Biochemist: This site on HesB, an Fe-S cluster assembly protein from Bacilli, mixes greasy strands with acidic loops. How does a nanobody cover the hydrocarbon while satisfying the polar groups beside it?

The target is: MNITNEAIDFMKDALVEEEIKSVRICTEAGCCGPTLGLIVAAPEATDDVKDFNGLTFAVANDAEAMAENVTLDVESTEDGVSLVLRGLQQTC

The starting nanobody is: QVQLQESGGGLVQAGGSLRLSCAASGSSISNLDVGWYRQAPGKQREFVAISSVNFNLLAGSVKGRFTISRDNAKNTVYLQMNSLEPEDTAVYYCNVDFRGRDYWGQGTQVTVSA

Structural biologist: Every structure and binding effect here is computed, not measured. Numbering runs sequentially along each chain, not by an antibody scheme, and all mutations are in the nanobody.

Biochemist: In CDR2, Val53 grazes target Ser82 and Leu83. Would the V53I mutant bind better or worse than the start?

Structural biologist: Neither; the prediction is about the same. Isoleucine rests against target Glu75 and Ser82 without evident benefit. The start remains the working design.

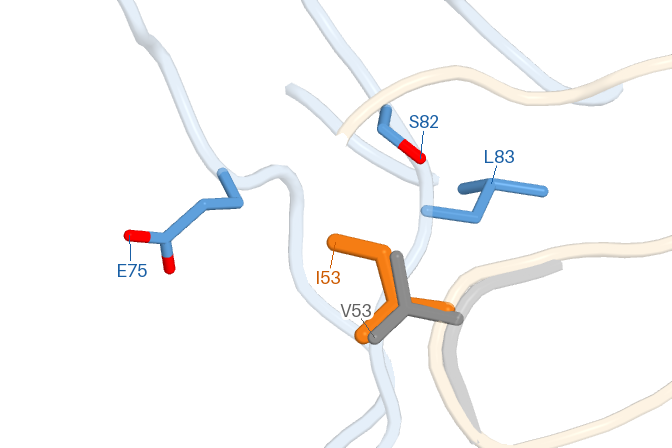
V53I beside target Glu75, Ser82 and Leu83, with the old side chain gray, the new one orange and target residues blue. Here and below, any dashes link polar atoms that lie close in one sampled model; only those that persist from model to model count as bonds in the text.

Biochemist: Asp33 in CDR1 lies against target Ser82 and hydrogen-bonds to the Leu83 backbone. Does D33L hold the target more firmly?

Structural biologist: No, less firmly in the model, so Asp33 stays. Leucine touches target Phe10, Ser82 and Leu83, but it loses the hydrogen bond and may be too bulky here.

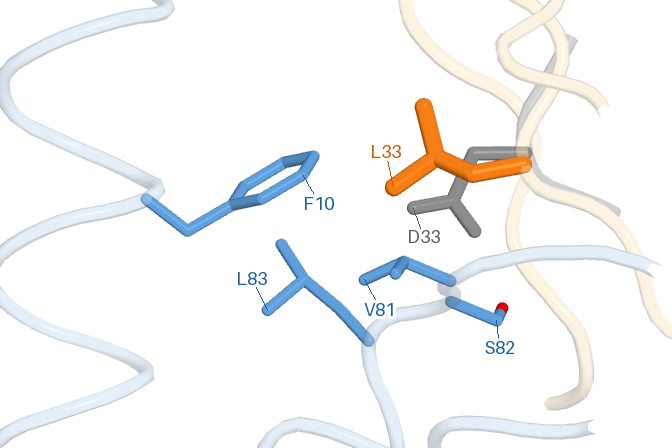
D33L with target Phe10, Val81, Ser82 and Leu83.

Biochemist: Nearby Ser27 skims target Asp79. Is S27K with D33P an improvement or a regression?

Structural biologist: A predicted regression, so neither is kept. Lys27 finds no lasting partner, while Pro33 meets target Phe10 and Ser82 without aspartate's hydrogen bond. Either could be responsible.

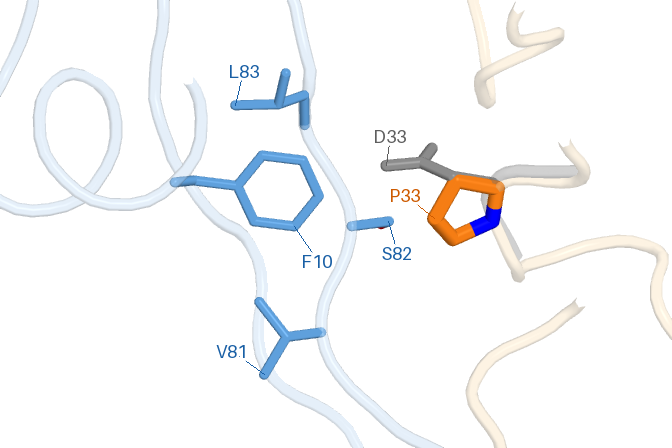
D33P with target Phe10, Val81, Ser82 and Leu83.

Biochemist: D33T also replaces that hydrogen-bonding aspartate. Should I worry about binding?

Structural biologist: No, the model leaves binding about level. Threonine keeps the bond to target Leu83, adds one to Ser82 and touches Phe10. A compact polar residue seems an even trade, and the working design stands.

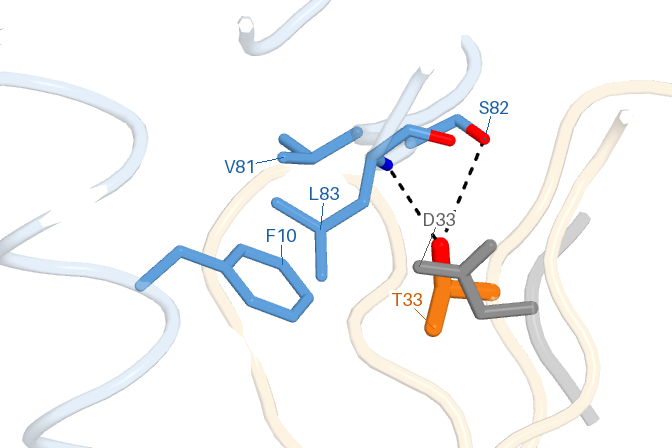
D33T with target Phe10, Val81, Ser82 and Leu83.

Biochemist: Like Asp33, Ser52 in CDR2 hydrogen-bonds to the target's Leu83 backbone. Which way does affinity move with D33P plus S52A?

Structural biologist: Upward, by prediction, making this the working design. Pro33 sits against target Phe10 and Ser82, Ala52 against Leu83, and the nanobody's Val53 now pairs its backbone with Leu83. Small nonpolar residues may let the backbones approach, though neither mutation is isolated.

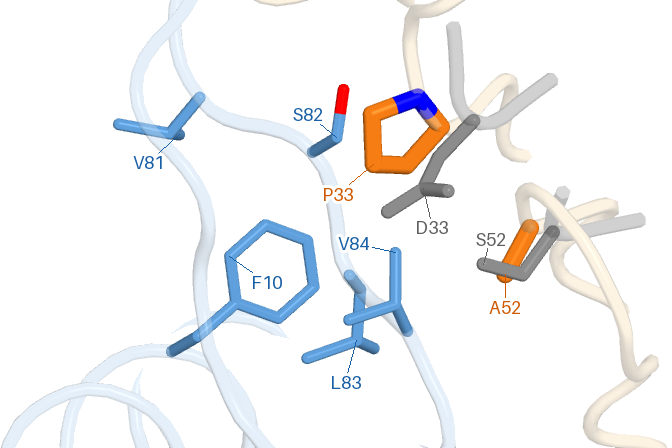
D33P and S52A with target Phe10, Val81, Ser82, Leu83 and Val84.

Biochemist: Leu32 in CDR1 covers target Asp79 and Gly80; Leu57 in CDR2 meets target Met11, Leu38, Ile39 and Val40. Does L32K with L57W impair binding?

Structural biologist: Yes, severely in the prediction, so both are dropped. Lys32 retains only target Asp79. Trp57 additionally reaches target Phe10, Ala14, Leu15, Val23 and Leu83, which could mean crowding rather than fit, but the lysine may share the blame.

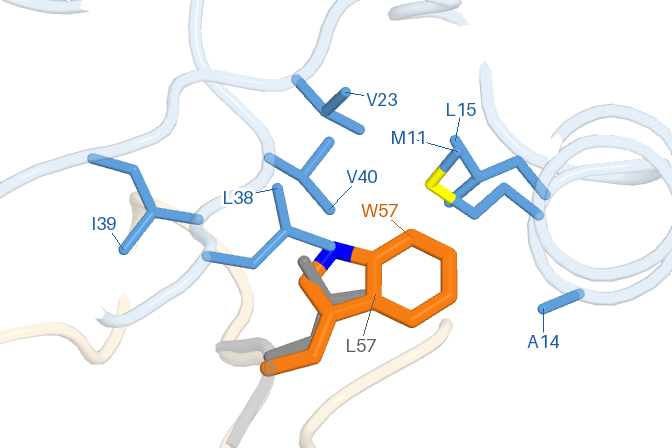
L57W amid target Met11, Ala14, Leu15, Val23, Leu38, Ile39 and Val40.

Biochemist: Leu58 in CDR2 pairs its backbone with target Leu38 and Val40. Would L58I bind better or worse?

Structural biologist: Better, the model says, and it joins the working design. Isoleucine preserves the pairing and adds packing against target Ile39. Its beta branch probably suits the extended backbone too.

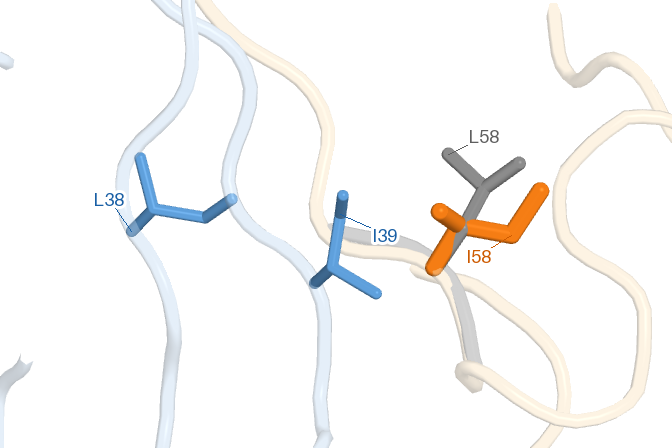
L58I with target Leu38 and Ile39.

Biochemist: Val53 now pairs with target Leu83 and touches Val84, while Ile58 leans on target Ile39. Is the grip firmer with V53I and I58L?

Structural biologist: No, it is predicted to loosen, so we keep neither. Ile53 spreads onto target Glu75 and Ser82, but Leu58 gives up Ile39, and framework Lys63 loses a salt bridge to target Glu28. Undoing the previous gain is the likelier cause.

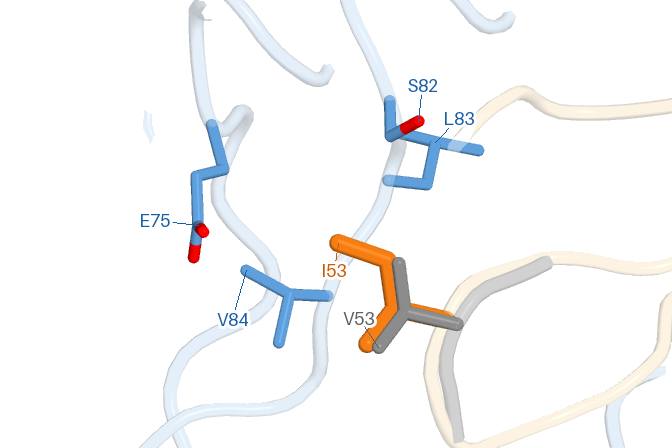
V53I with target Glu75, Ser82, Leu83 and Val84.

Biochemist: Ser28 in CDR1 has no persistent target contact. Is S28R a step forward or back?

Structural biologist: Neither; it is computed to be on par and is not adopted. Arginine finds no partner either, presumably being too far from the acidic loops.

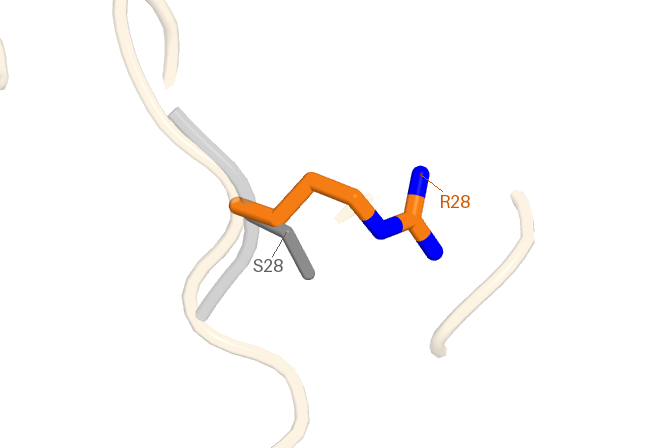
S28R, with no target residue near enough to draw.

Biochemist: I58Q with F98I changes the residue on target Ile39 and the CDR3 ring on target Asp79. Need I fear for binding?

Structural biologist: Yes, it is predicted to worsen, so both are discarded. Gln58 keeps the backbone pairing and target Ile39, but Ile98 hardly reaches Asp79. The nanobody's Lys63 and Arg99 lose bonds to target Glu28 and Glu78, respectively. Either mutation could be costly.

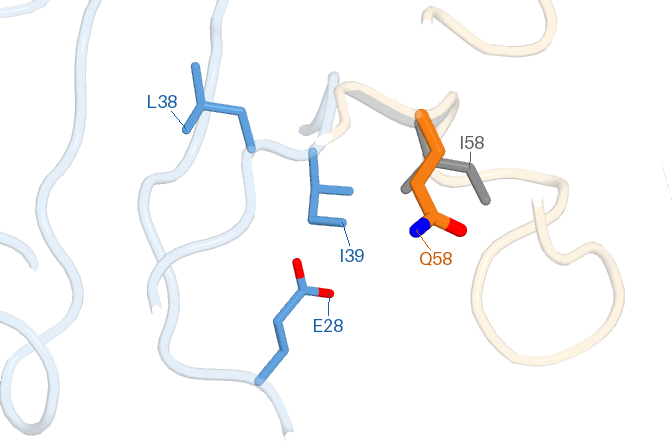
I58Q with target Glu28, Leu38 and Ile39.

Biochemist: Where does affinity go with F98H alone, replacing that ring against target Asp79?

Structural biologist: It stays put in the model, and we keep Phe98. Histidine still covers target Asp79, suggesting another flat ring can serve. The nanobody's Arg99 loses its salt bridge there, while framework Arg45 gains a hydrogen bond to target Glu17.

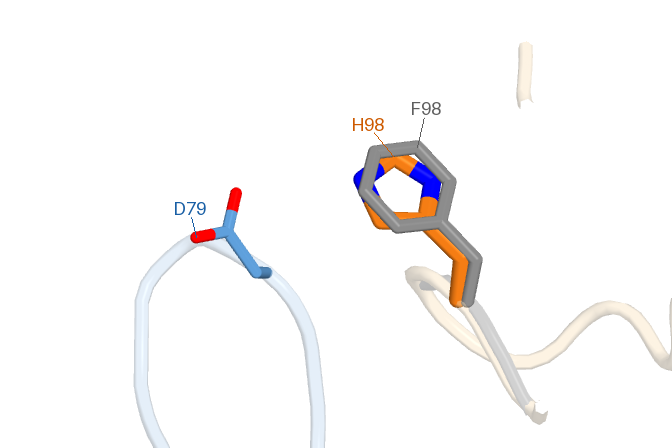
F98H beside target Asp79.

Biochemist: Asn54 in CDR2 touches target Leu85 and hydrogen-bonds to its backbone, next to Val53 on target Leu83 and Val84. Does V53I with N54S harm binding?

Structural biologist: Yes, predicted binding suffers, so neither survives. Both new residues merely brush the strand, and the nanobody's Asn56 loses its pairing with target Leu38. Serine may be too short to replace the amide, though Ile53 could contribute.

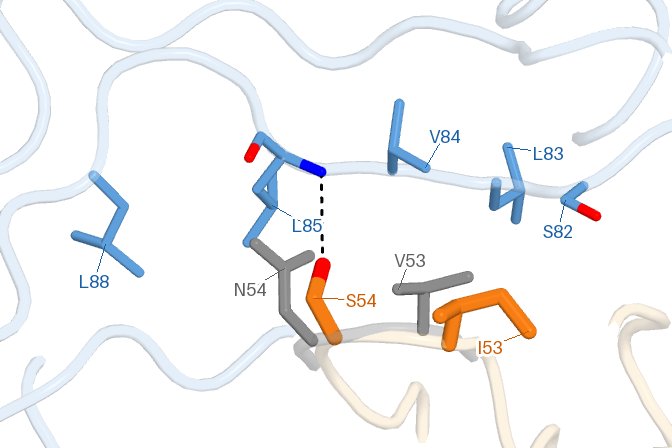
N54S and V53I with target Ser82, Leu83, Val84, Leu85 and Leu88.

Biochemist: Phe55 in CDR2 nestles among target Leu38, Leu72, Leu83, Val84 and Leu85; Asp102 in CDR3 makes no stable contact. Would F55V with D102T bind better or worse?

Structural biologist: Better, as computed, and both enter the working design. Val55 keeps target Leu38, Leu83 and Leu85, Thr102 remains unengaged, and the nanobody's Pro33 gains target Val81. Valine may seat more easily, or shedding negative charge may help against an acidic target; this mutant cannot separate the two.

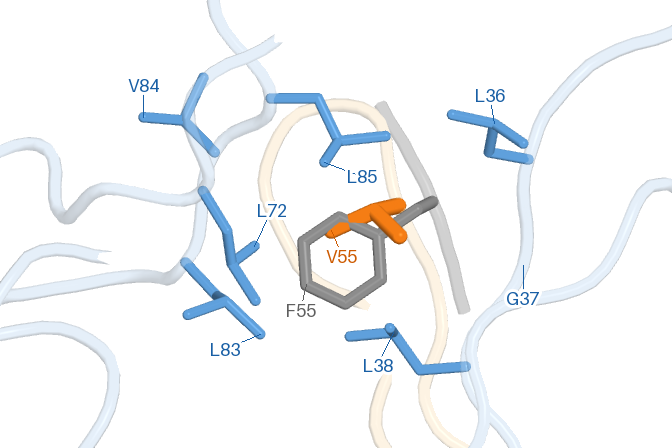
F55V with target Leu36, Gly37, Leu38, Leu72, Leu83, Val84 and Leu85.

Biochemist: Leu32 and Phe98 both rest on target Asp79, and Leu32 also on Gly80. Does L32F with F98P tighten the hold?

Structural biologist: No, the modelled hold is far weaker, so both are rejected. Phe32 keeps only target Asp79, Pro98 loses contact, and the nanobody's Arg99 loses its backbone pairing with Asp79. Proline may distort CDR3, though Phe32 is not cleared.

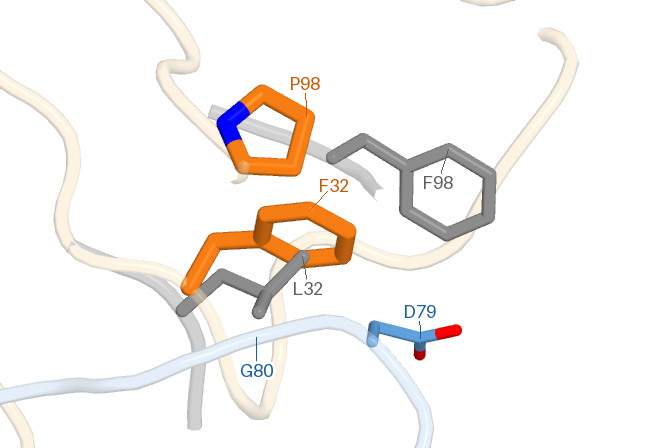
L32F and F98P with target Asp79 and Gly80.

Biochemist: Pro33 fits against target Phe10, Val81 and Ser82, and Phe98 against Asp79. Is P33L with F98R a gain or a loss?

Structural biologist: A large predicted loss, leaving the working design unchanged. Arg98 forms a salt bridge with target Asp79, but Leu33 loses Val81, and the nanobody's Leu32 slips off Gly80. Leucine at 33 fared poorly alone too, so I suspect its bulk.

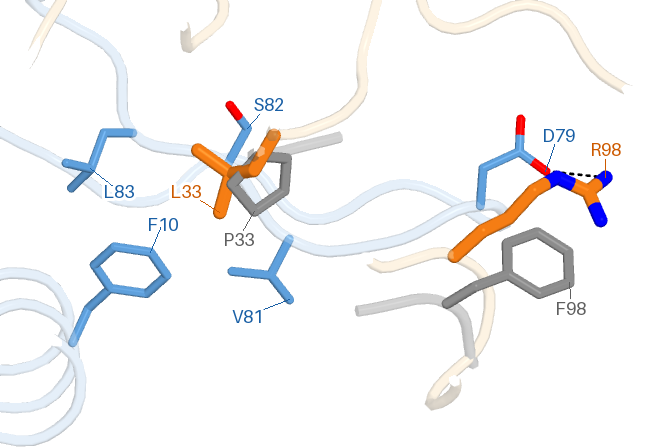
P33L and F98R with target Phe10, Asp79, Val81, Ser82 and Leu83.

Biochemist: Asn56 pairs its backbone with target Leu38, and Leu57 now contacts target Val23, Leu38 and Val40. Should N56W with L57A worry me?

Structural biologist: Yes, predicted binding falls sharply, so neither is retained. Trp56 keeps the pairing and touches target Thr35, but Ala57 reaches only Leu38, and the nanobody's Val53 unpairs from target Leu83. Alanine probably underfills the hydrophobic patch, though tryptophan may also disturb the loop.

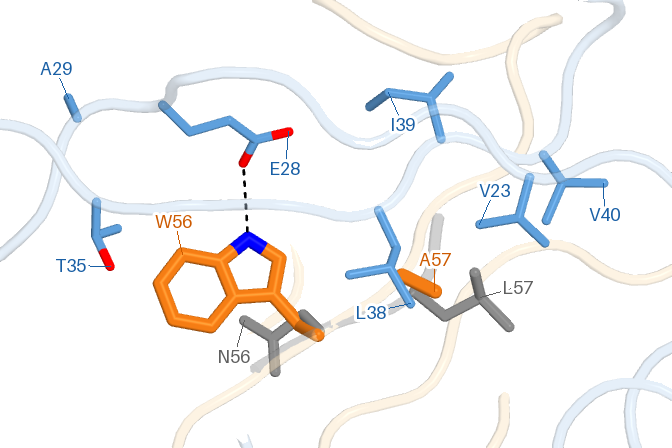
N56W and L57A with target Val23, Glu28, Ala29, Thr35, Leu38, Ile39 and Val40.

Biochemist: Val53 contacts target Glu75, Leu83 and Val84, while Asp97 in CDR3 only grazes target Asp79. Which way does V53T with D97Y shift affinity?

Structural biologist: Nowhere much, by prediction, so the working design stands. Thr53 keeps the backbone pairing and adds hydrogen bonding to target Ser82, perhaps just repaying the water it sheds. Tyr97 stays peripheral.

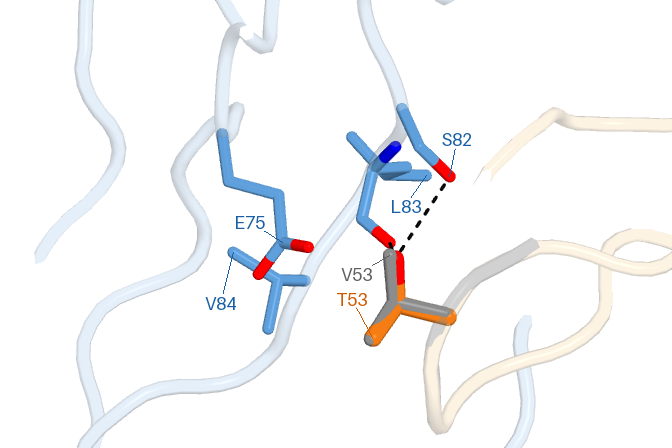
V53T with target Glu75, Ser82, Leu83 and Val84.

Biochemist: Does P33M with N54H impair binding, given Pro33 on target Phe10, Val81 and Ser82, and Asn54 bonded to target Leu85?

Structural biologist: Yes, greatly in the model, and both are dropped. Met33 keeps proline's neighbors, but His54 loses the hydrogen bond, and the nanobody's Val53 unpairs from target Leu83. Either larger side chain might push the strands apart.

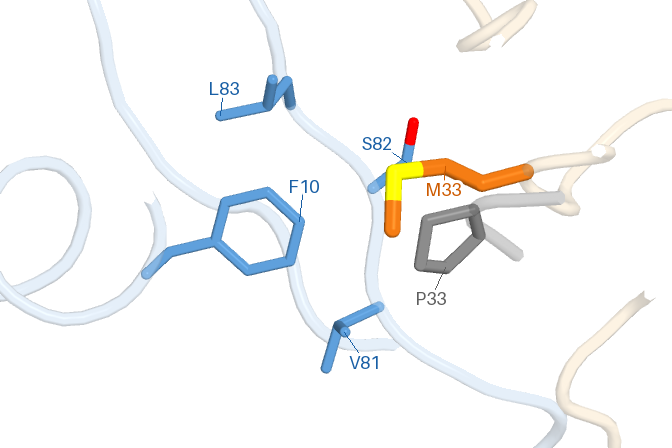
P33M with target Phe10, Val81, Ser82 and Leu83.

Biochemist: Which design comes out best overall?

Structural biologist: The one carrying D33P, S52A, F55V, L58I and D102T. It is predicted to bind far better than the start, with a confidently modelled interface.

Its sequence is: QVQLQESGGGLVQAGGSLRLSCAASGSSISNLPVGWYRQAPGKQREFVAISAVNVNLIAGSVKGRFTISRDNAKNTVYLQMNSLEPEDTAVYYCNVDFRGRTYWGQGTQVTVSA

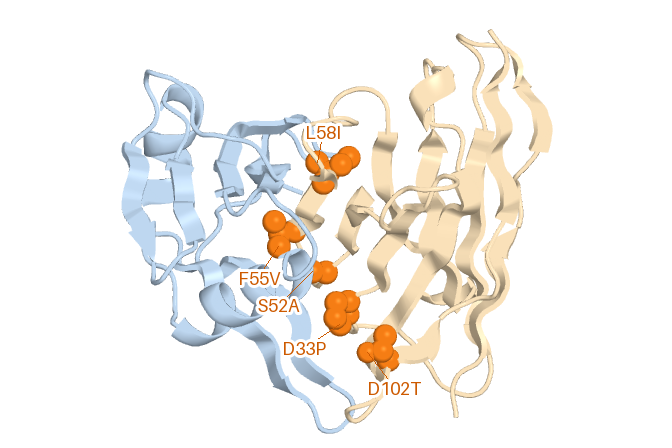
The whole final complex, with the target pale blue, the nanobody pale orange and side chains that differ from the start as orange spheres.

Biochemist: So what does this target want from a binder?

Structural biologist: The predictions favor backbone pairing along its strands: nanobody Val53 with target Leu83, and Asn56, Ile58 and Gly60 with target Leu38 and Val40. Around that, they favor compact side chains: Pro33 together with Ala52, valine or threonine at 53, Val55 among the target's leucines, and Ile58 against target Ile39. The best design also keeps Asn54 bonded to target Leu85 and a medium-sized hydrophobe, Leu57, against target Val23, Leu38 and Val40.

At the acidic rim, Leu32, a flat ring at 98 and Arg99 surround target Asp79, while framework Arg45 and Lys63 meet target Glu17 and Glu28. The predictions argue against bulk at 33 and, less cleanly because those mutations came in pairs, against tryptophan or alanine at 57, replacing Asn54 or Leu32, and losing the ring at 98. Extra contacts or positive charge alone bring no dependable predicted gain.